User: A binder has to make contact with a protein surface more favorable than contact with water. How can it do that where greasy side chains lie among charges and exposed backbone? The target is a thioesterase domain-containing protein from Candidatus Marsarchaeota group 1.

Target sequence: MGFKLEKFGEGEVELSFSFSERIARRGGIVHGGVVMYSLDSAAGLAVMSLNEGVDQLTIELKVNFLEPLKHSPFKAKGRVLRMGSATAVAEGEVIDAKGTLCAKALGTWFLVKKGLQTPSSSFNK

Starting 63-residue minibinder: EISLRRFINLGRRISDELQEILGVPPEDASMTVDVDKDGNARITLKLGDVTVTIPRRVRLANQ

The predicted pose of the binder on its target:
Amino acid sequence: MGFKLEKFGEGEVELSFSFSERIARRGGIVHGGVVMYSLDSAAGLAVMSLNEGVDQLTIELKVNFLEPLKHSPFKAKGRVLRMGSATAVAEGEVIDAKGTLCAKALGTWFLVKKGLQTPSSSFNK
Amino acid sequence: EISLRRFINLGRRISDELQEILGVPPEDASMTVDVDKDGNARITLKLGDVTVTIPRRVRLANQ
Repeated sequence: MGFKLEKFGEGEVELSFSFSERIARRGGIVHGGVVMYSLDSAAGLAVMSLNEGVDQLTIELKVNFLEPLKHSPFKAKGRVLRMGSATAVAEGEVIDAKGTLCAKALGTWFLVKKGLQTPSSSFNK
Repeated sequence: EISLRRFINLGRRISDELQEILGVPPEDASMTVDVDKDGNARITLKLGDVTVTIPRRVRLANQ
């Protein structure tokens, strides 16, 4: 899909991508699924940049589509809002080349840590 | 502080995710881990022509 990494680390990630016919639906508008993928990728990587555990799992990602993606290139930005002990919350946004906010997301990730699969006081495996 | 083993696993997970997102084939990806005597560690990912560094303070084994 032609994603480029613009920024990675400290709970922030920026990806850029350009319009192409491969990511457009009929009418020349970028598919909403591509917009969702860019948001999930940017926000998920932002969480991963601060995650000191062994894995993470997306629990929820809600996306509001605000404007069509008109002016290529586009930037998908992810930013961690809270790193909790078991979950992280991050937001995402897609902005076009003219600075129009095209989409906004809020998501939650489960943070998999050693010992979180079974409480140690009740472990019997 | 994170253990060195956990830090290396984190680097692998980030590398795998970035390879998928950026469309970088595995043969064009590499990971280097550098650790000094004080536990200051850095993972360097080479993903095609992109370089990503991930610094962490790590707990050294048997310290």

Expert: We can compare each round of substitutions with the template, the best design so far. All structures and binding outcomes here are computed predictions, not laboratory measurements.

User: Would the binder bind better or worse after R6P and I54V?

Expert: Far worse, by prediction. Binder Arg6, in the first helix, only grazes the target, and proline makes no lasting contact. Valine at strand position 54 still meets target Phe8, but the pose shifts and binder Ile2 leaves target Glu52. Proline may distort the helix, though neither substitution is isolated.

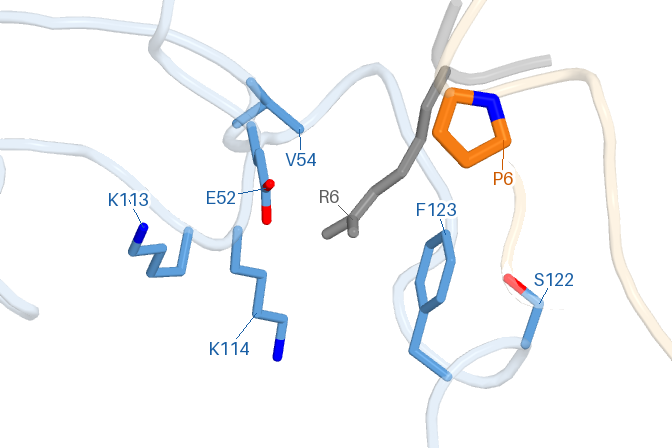
R6P near target Glu52 and Val54, with the old side chain gray, the new one orange and target residues blue. Dashes in these pictures mark polar contacts in a single prediction; the description keeps to bonds found in a majority of the models.

User: How do R13F and E17I look for binding?

Expert: Poor; predicted binding deteriorates. On the binder's helix, Arg13 forms a salt bridge with target Asp55 and a hydrogen bond to target Val54's backbone, and phenylalanine can make neither. Binder Ile17 keeps target Met48 but loses Leu45. Either loss could matter.

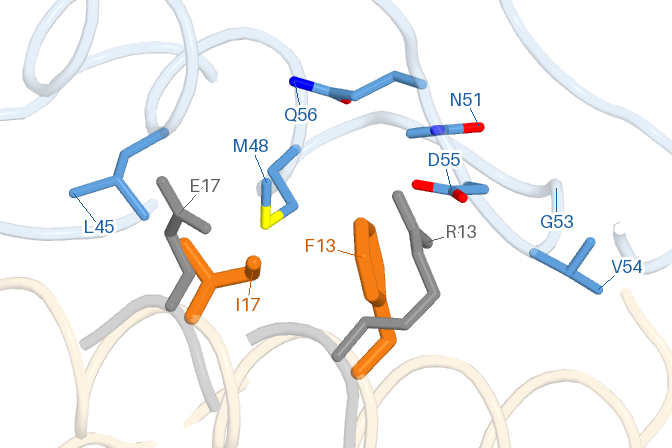
R13F and E17I beside target Leu45, Met48, Val54 and Asp55.

User: True or false: the R6Q variant binds less tightly than the template.

Expert: True, as modelled. Glutamine settles against target Val54, while binder Leu18 loses target Leu5. Arginine's charge may help near target Glu52, but such faint contact explains little.

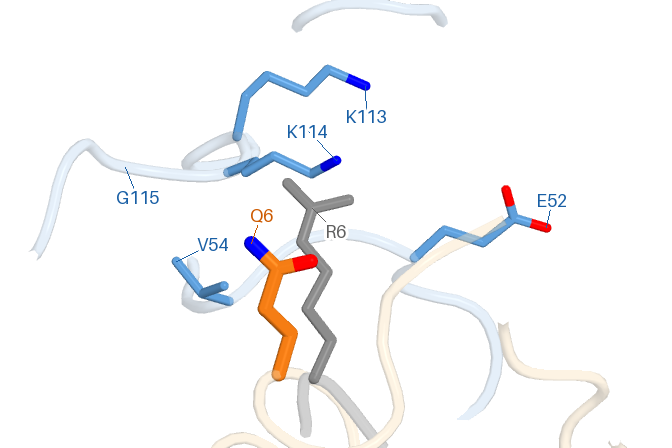
R6Q near target Glu52, Val54 and Lys114.

User: Are E17Y and R56P tolerated without loss of affinity?

Expert: No, predicted affinity falls sharply. Binder Tyr17 adds contact with target Ser41, but proline removes strand residue 56's hydrogen bond to target Ser49's backbone. The pose shifts and binder Arg13 loses its salt bridge. Proline, lacking an amide hydrogen, may disrupt the strand.

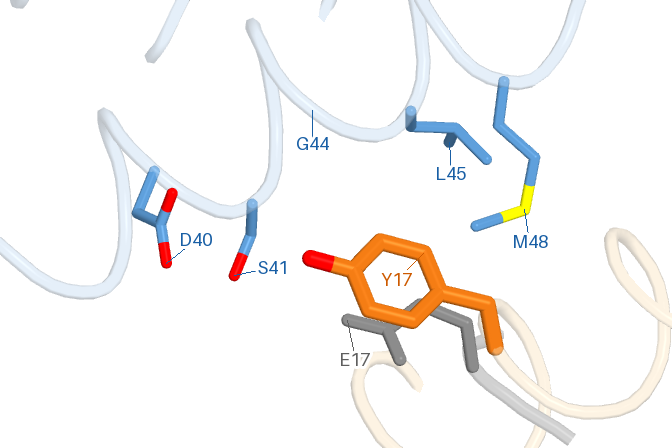
E17Y beside target Ser41, Leu45 and Met48.

User: Could you help me understand how L18K and I54E affect recognition?

Expert: Predicted recognition suffers greatly. Binder Leu18 normally rests on target Leu5 and Leu45, and binder Ile54 on target Phe8. The variant cannot be placed reliably, plausibly because burying charges against those greasy residues is costly.

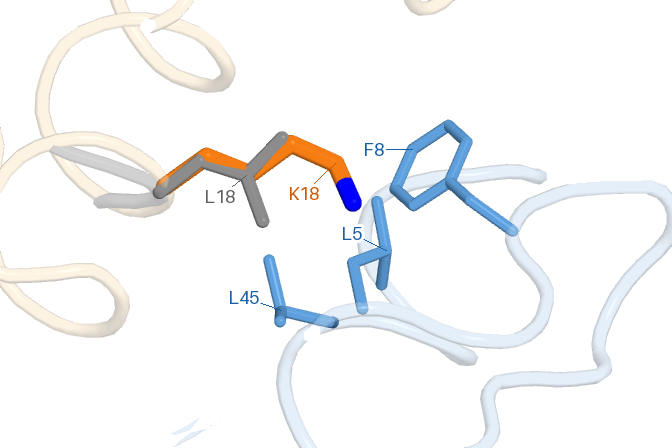
L18K laid onto the template's pose, near target Leu5, Phe8 and Leu45.

User: Would binding be better or worse after I14L and L22R?

Expert: Much worse, the prediction suggests, with no dependable binding orientation. In the template's helix, Ile14 touches target Phe8 and Met48, while Leu22 covers target Phe3, Lys4 and Leu5. Introducing a charge seems the harsher change, but altered branching could contribute.

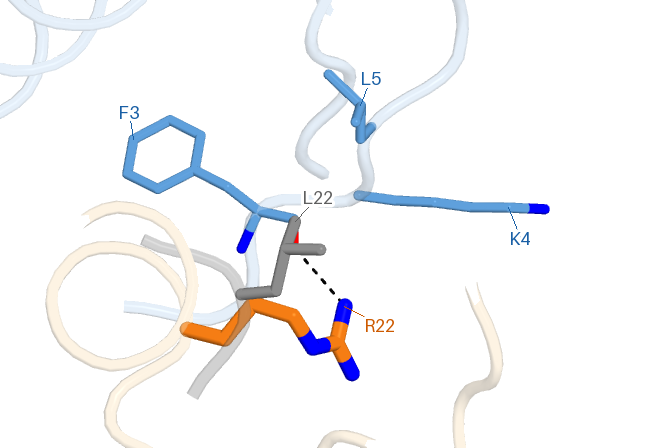
L22R with target Phe3, Lys4 and Leu5.

User: How does L10M look?

Expert: Promising: predicted binding improves, and this becomes the template. On the binder's helix, Leu10 brushes target Met48 and Asn51; the longer, flexible methionine also brushes Ser49. Binder Arg56 gains a salt bridge to target Glu10. The benefit may be indirect, since methionine's own contacts are slight.

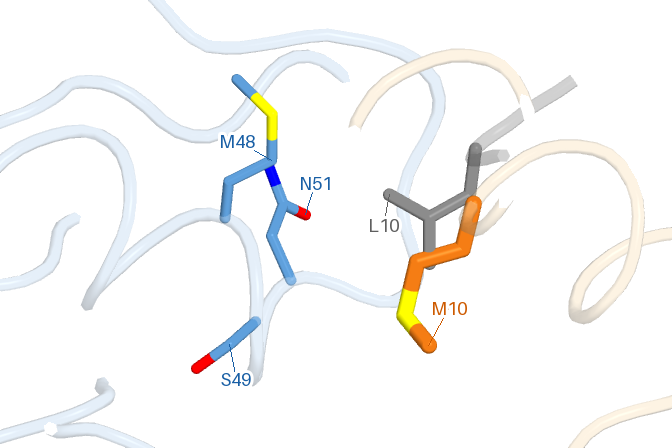
L10M near target Met48, Ser49 and Asn51.

User: True or false: M10L with R13F weakens binding.

Expert: True, predicted binding is far weaker. Restoring leucine undoes the previous gain, and binder Arg56 loses its new bridge. Binder Phe13 lies against target Met48 and Asp55, giving up arginine's hydrogen bond to target Val54's backbone. Both substitutions probably contribute.

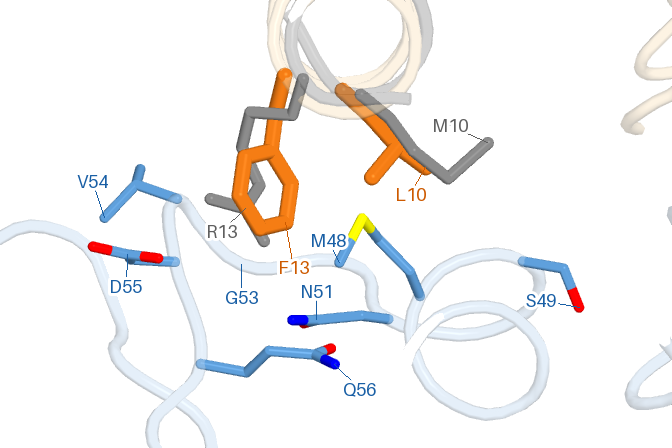
R13F and M10L near target Met48, Asn51, Val54 and Asp55.

User: Are R6M and R12W tolerated?

Expert: No, computed affinity drops. Binder position 6 still only skims target Glu52, and position 12 has no stable contact before or after. Elsewhere, binder Arg13 lets go of target Val54. Removing positive charges might matter, but the direct contacts offer no clear cause.

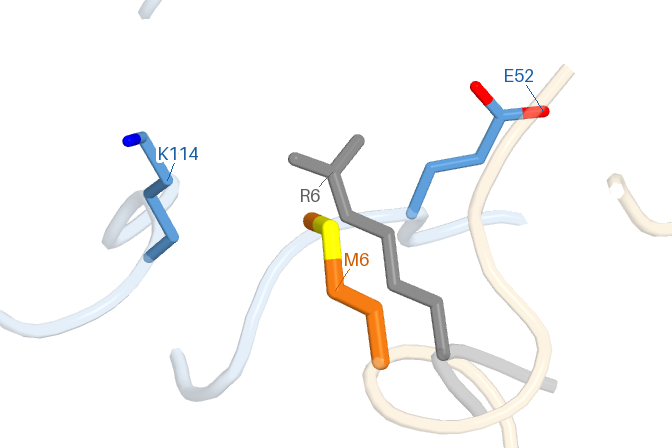
R6M near target Glu52 and Lys114.

User: I wonder what I21Y does to recognition.

Expert: It suffers in the prediction. The binder's helical Ile21 nestles among target Phe3, Leu15, Ser41 and Leu45. Tyrosine reaches target Tyr37 but loses Leu15, suggesting that the ring fits this hollow less well than a compact, branched side chain.

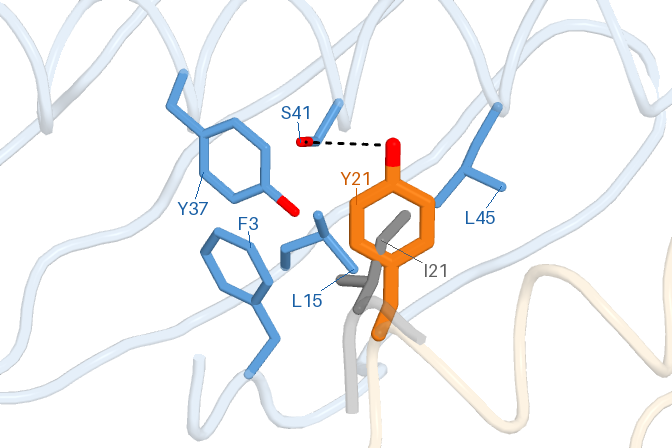
I21Y among target Phe3, Leu15, Tyr37, Ser41 and Leu45.

User: Better or worse after R13V and R56K?

Expert: Neither; predicted binding is similar, so the template stays. Binder position 13 trades its backbone hydrogen bond for packing against target Met48. Binder Lys56 pairs with target Glu52, replacing arginine's links to Glu10 and Ser49. The new contacts may offset the lost ones.

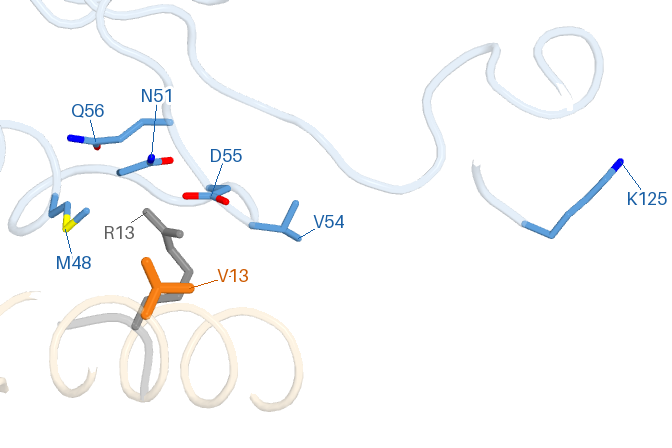
R13V near target Met48, Val54 and Asp55.

User: How do I2R and I14M look for binding?

Expert: Very poor; modelled binding deteriorates steeply. The binder's loop residue Ile2 leans on target Glu52, which arginine scarcely touches despite its opposite charge. Binder Met14 keeps target Phe8 and Met48 and adds Ser49, yet binder Leu18 loses target Leu5. The longer side chain might disturb neighboring packing.

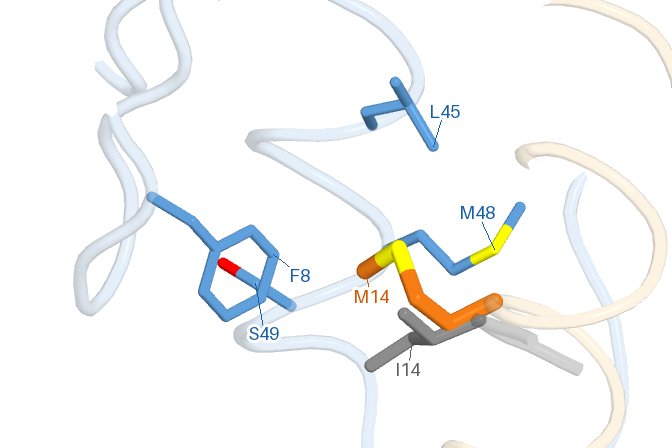
I14M among target Phe8, Leu45, Met48 and Ser49.

User: True or false: E17R with V50T binds less tightly than the template.

Expert: False; it is predicted to bind more tightly, and both substitutions carry forward. Binder Arg17 retains glutamate's contacts with target Leu45 and Met48 and adds a hydrogen bond to Ser41. Threonine at strand position 50, shaped like valine, still meets target Leu5. The new bond is a plausible cause, but this round cannot divide the credit.

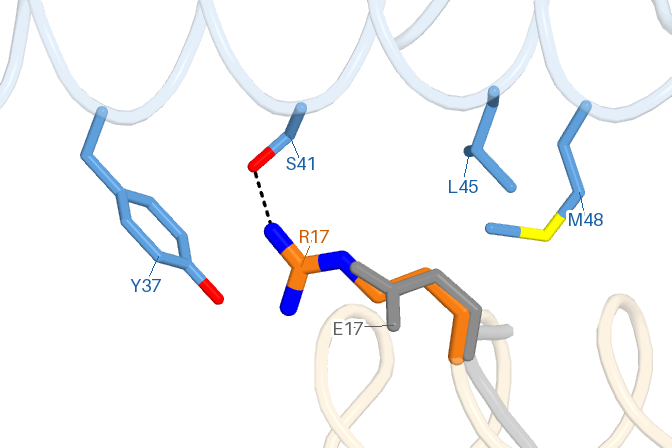
E17R beside target Tyr37, Ser41, Leu45 and Met48.

User: Are R6P and L22R tolerated without loss of affinity?

Expert: No, a large loss is expected. Binder Arg22 hydrogen-bonds to target Phe3's backbone but gives up leucine's packing along that stretch, and binder Ile21 loses target Ser41 and Leu45. Binder Pro6 meets target Glu52 as Ile2 leaves it. Lost hydrophobic cover and helix strain could both contribute.

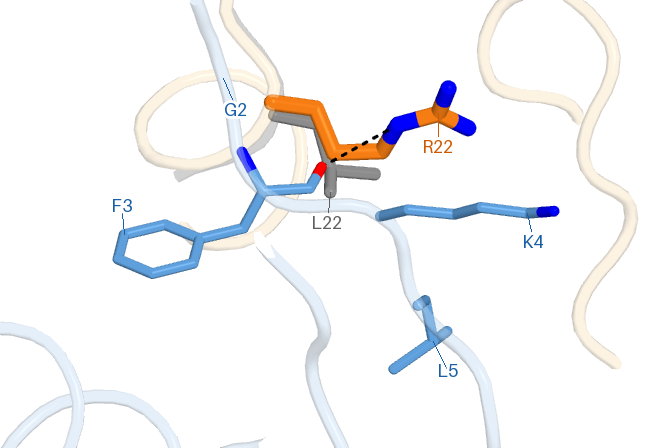
L22R beside target Gly2, Phe3, Lys4 and Leu5.

User: Can you explain the effect of R13M on recognition?

Expert: Predicted recognition is essentially the same, so the template keeps arginine. Here binder Arg13 hydrogen-bonds to the backbone of target Asn51 and Gly53, whereas methionine lies against target Met48, Asn51 and Asp55. Flexible nonpolar packing can apparently stand in for those bonds.

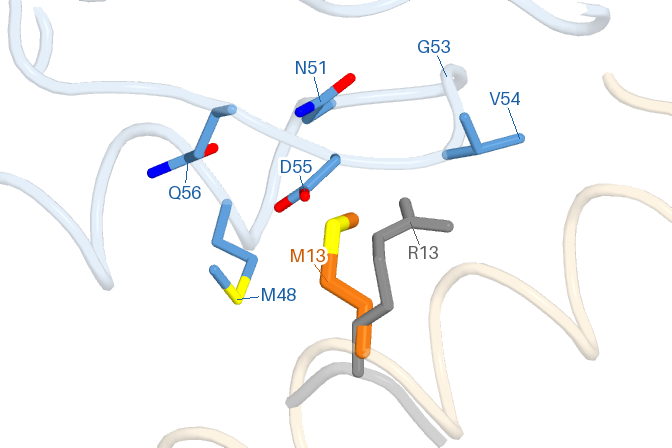
R13M near target Met48, Asn51, Gly53 and Asp55.

User: Would the binder do better or worse with R13I and L18R?

Expert: Far worse in the prediction, with no trustworthy placement. Since binder position 13 accepts methionine, suspicion falls more on position 18, where a charge replaces the leucine covering target Leu5 and Leu45.

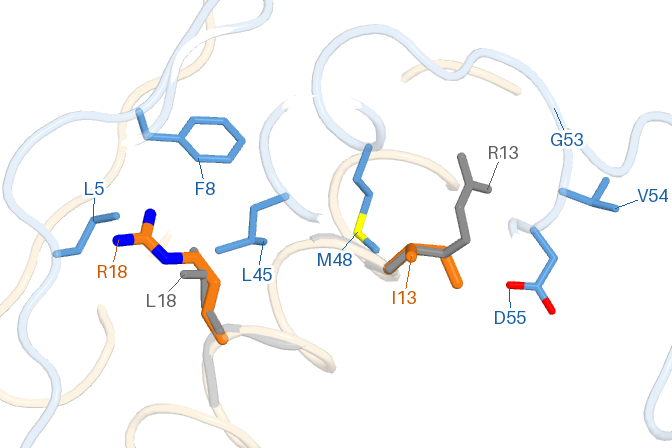
R13I and L18R laid onto the template's pose, near target Leu5, Leu45, Met48 and Val54.

User: How does R17Y look?

Expert: Poor; computed binding weakens. Binder Tyr17 touches target Ser41, Leu45 and Met48 but lacks arginine's hydrogen bond to the serine. This suggests that arginine's flexible reach or charged tip offers something beyond packing.

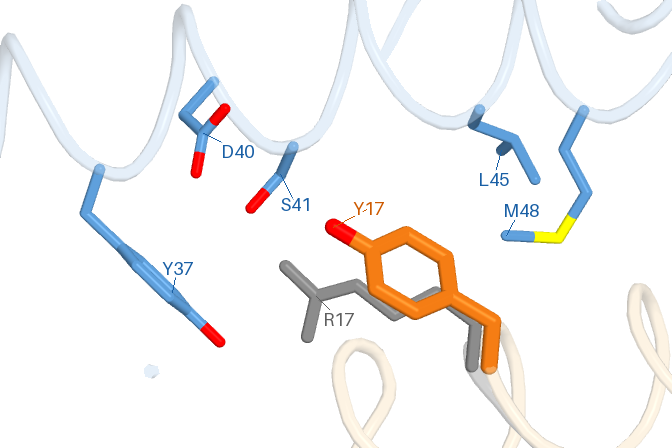
R17Y beside target Ser41, Leu45 and Met48.

User: True or false: L18K with I54V loosens binding.

Expert: True, and the predicted loss is large. No reliable arrangement emerges to replace binder Leu18's contacts with target Leu5 and Leu45, or binder Ile54's with target Phe8. Every round with a charge at 18 ends this way, suggesting a burial penalty, though another substitution always accompanies it.

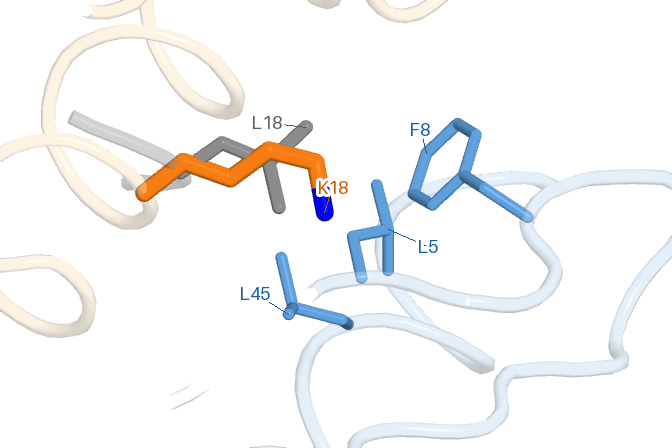
L18K with target Leu5, Phe8 and Leu45.

User: Which design comes out best overall?

Expert: The one carrying L10M, E17R and V50T, predicted to bind far better than the start: EISLRRFINMGRRISDRLQEILGVPPEDASMTVDVDKDGNARITLKLGDTTVTIPRRVRLANQ

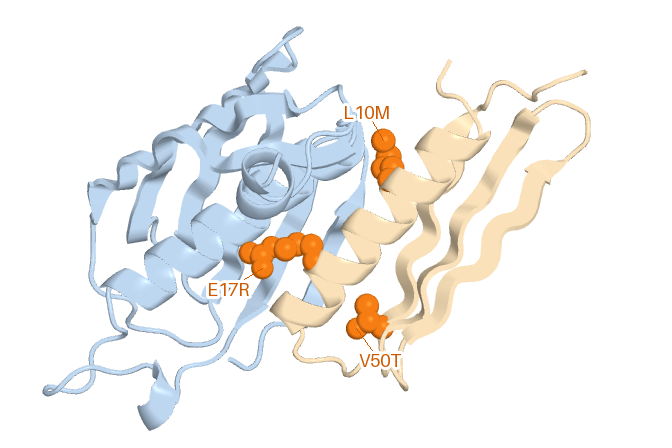
The whole final complex, with the target pale blue, the binder pale orange and the L10M, E17R and V50T side chains as orange spheres.

User: So what does this target want from a binder?

Expert: The predictions favor an aliphatic helix face, with binder Ile14, Leu18, Ile21 and Leu22 covering target Phe3, Leu5, Phe8, Leu15, Leu45 and Met48. Alongside it, the binder's strand lays Thr50 on target Leu5, and Val52 and Ile54 on target Phe8.

Around that core, they favor methionine at binder position 10, arginine at 6, and arginine at 17, where it can both pack and hydrogen-bond to target Ser41. Position 13 accepts arginine or methionine, while 56 appears suited to a positive side chain near target Glu52.

They disfavor tyrosine in place of binder Arg17 or Ile21. On the less certain evidence of paired substitutions, they also disfavor phenylalanine at 13, proline in the helix or strand, and charges at 18, 22 or 54.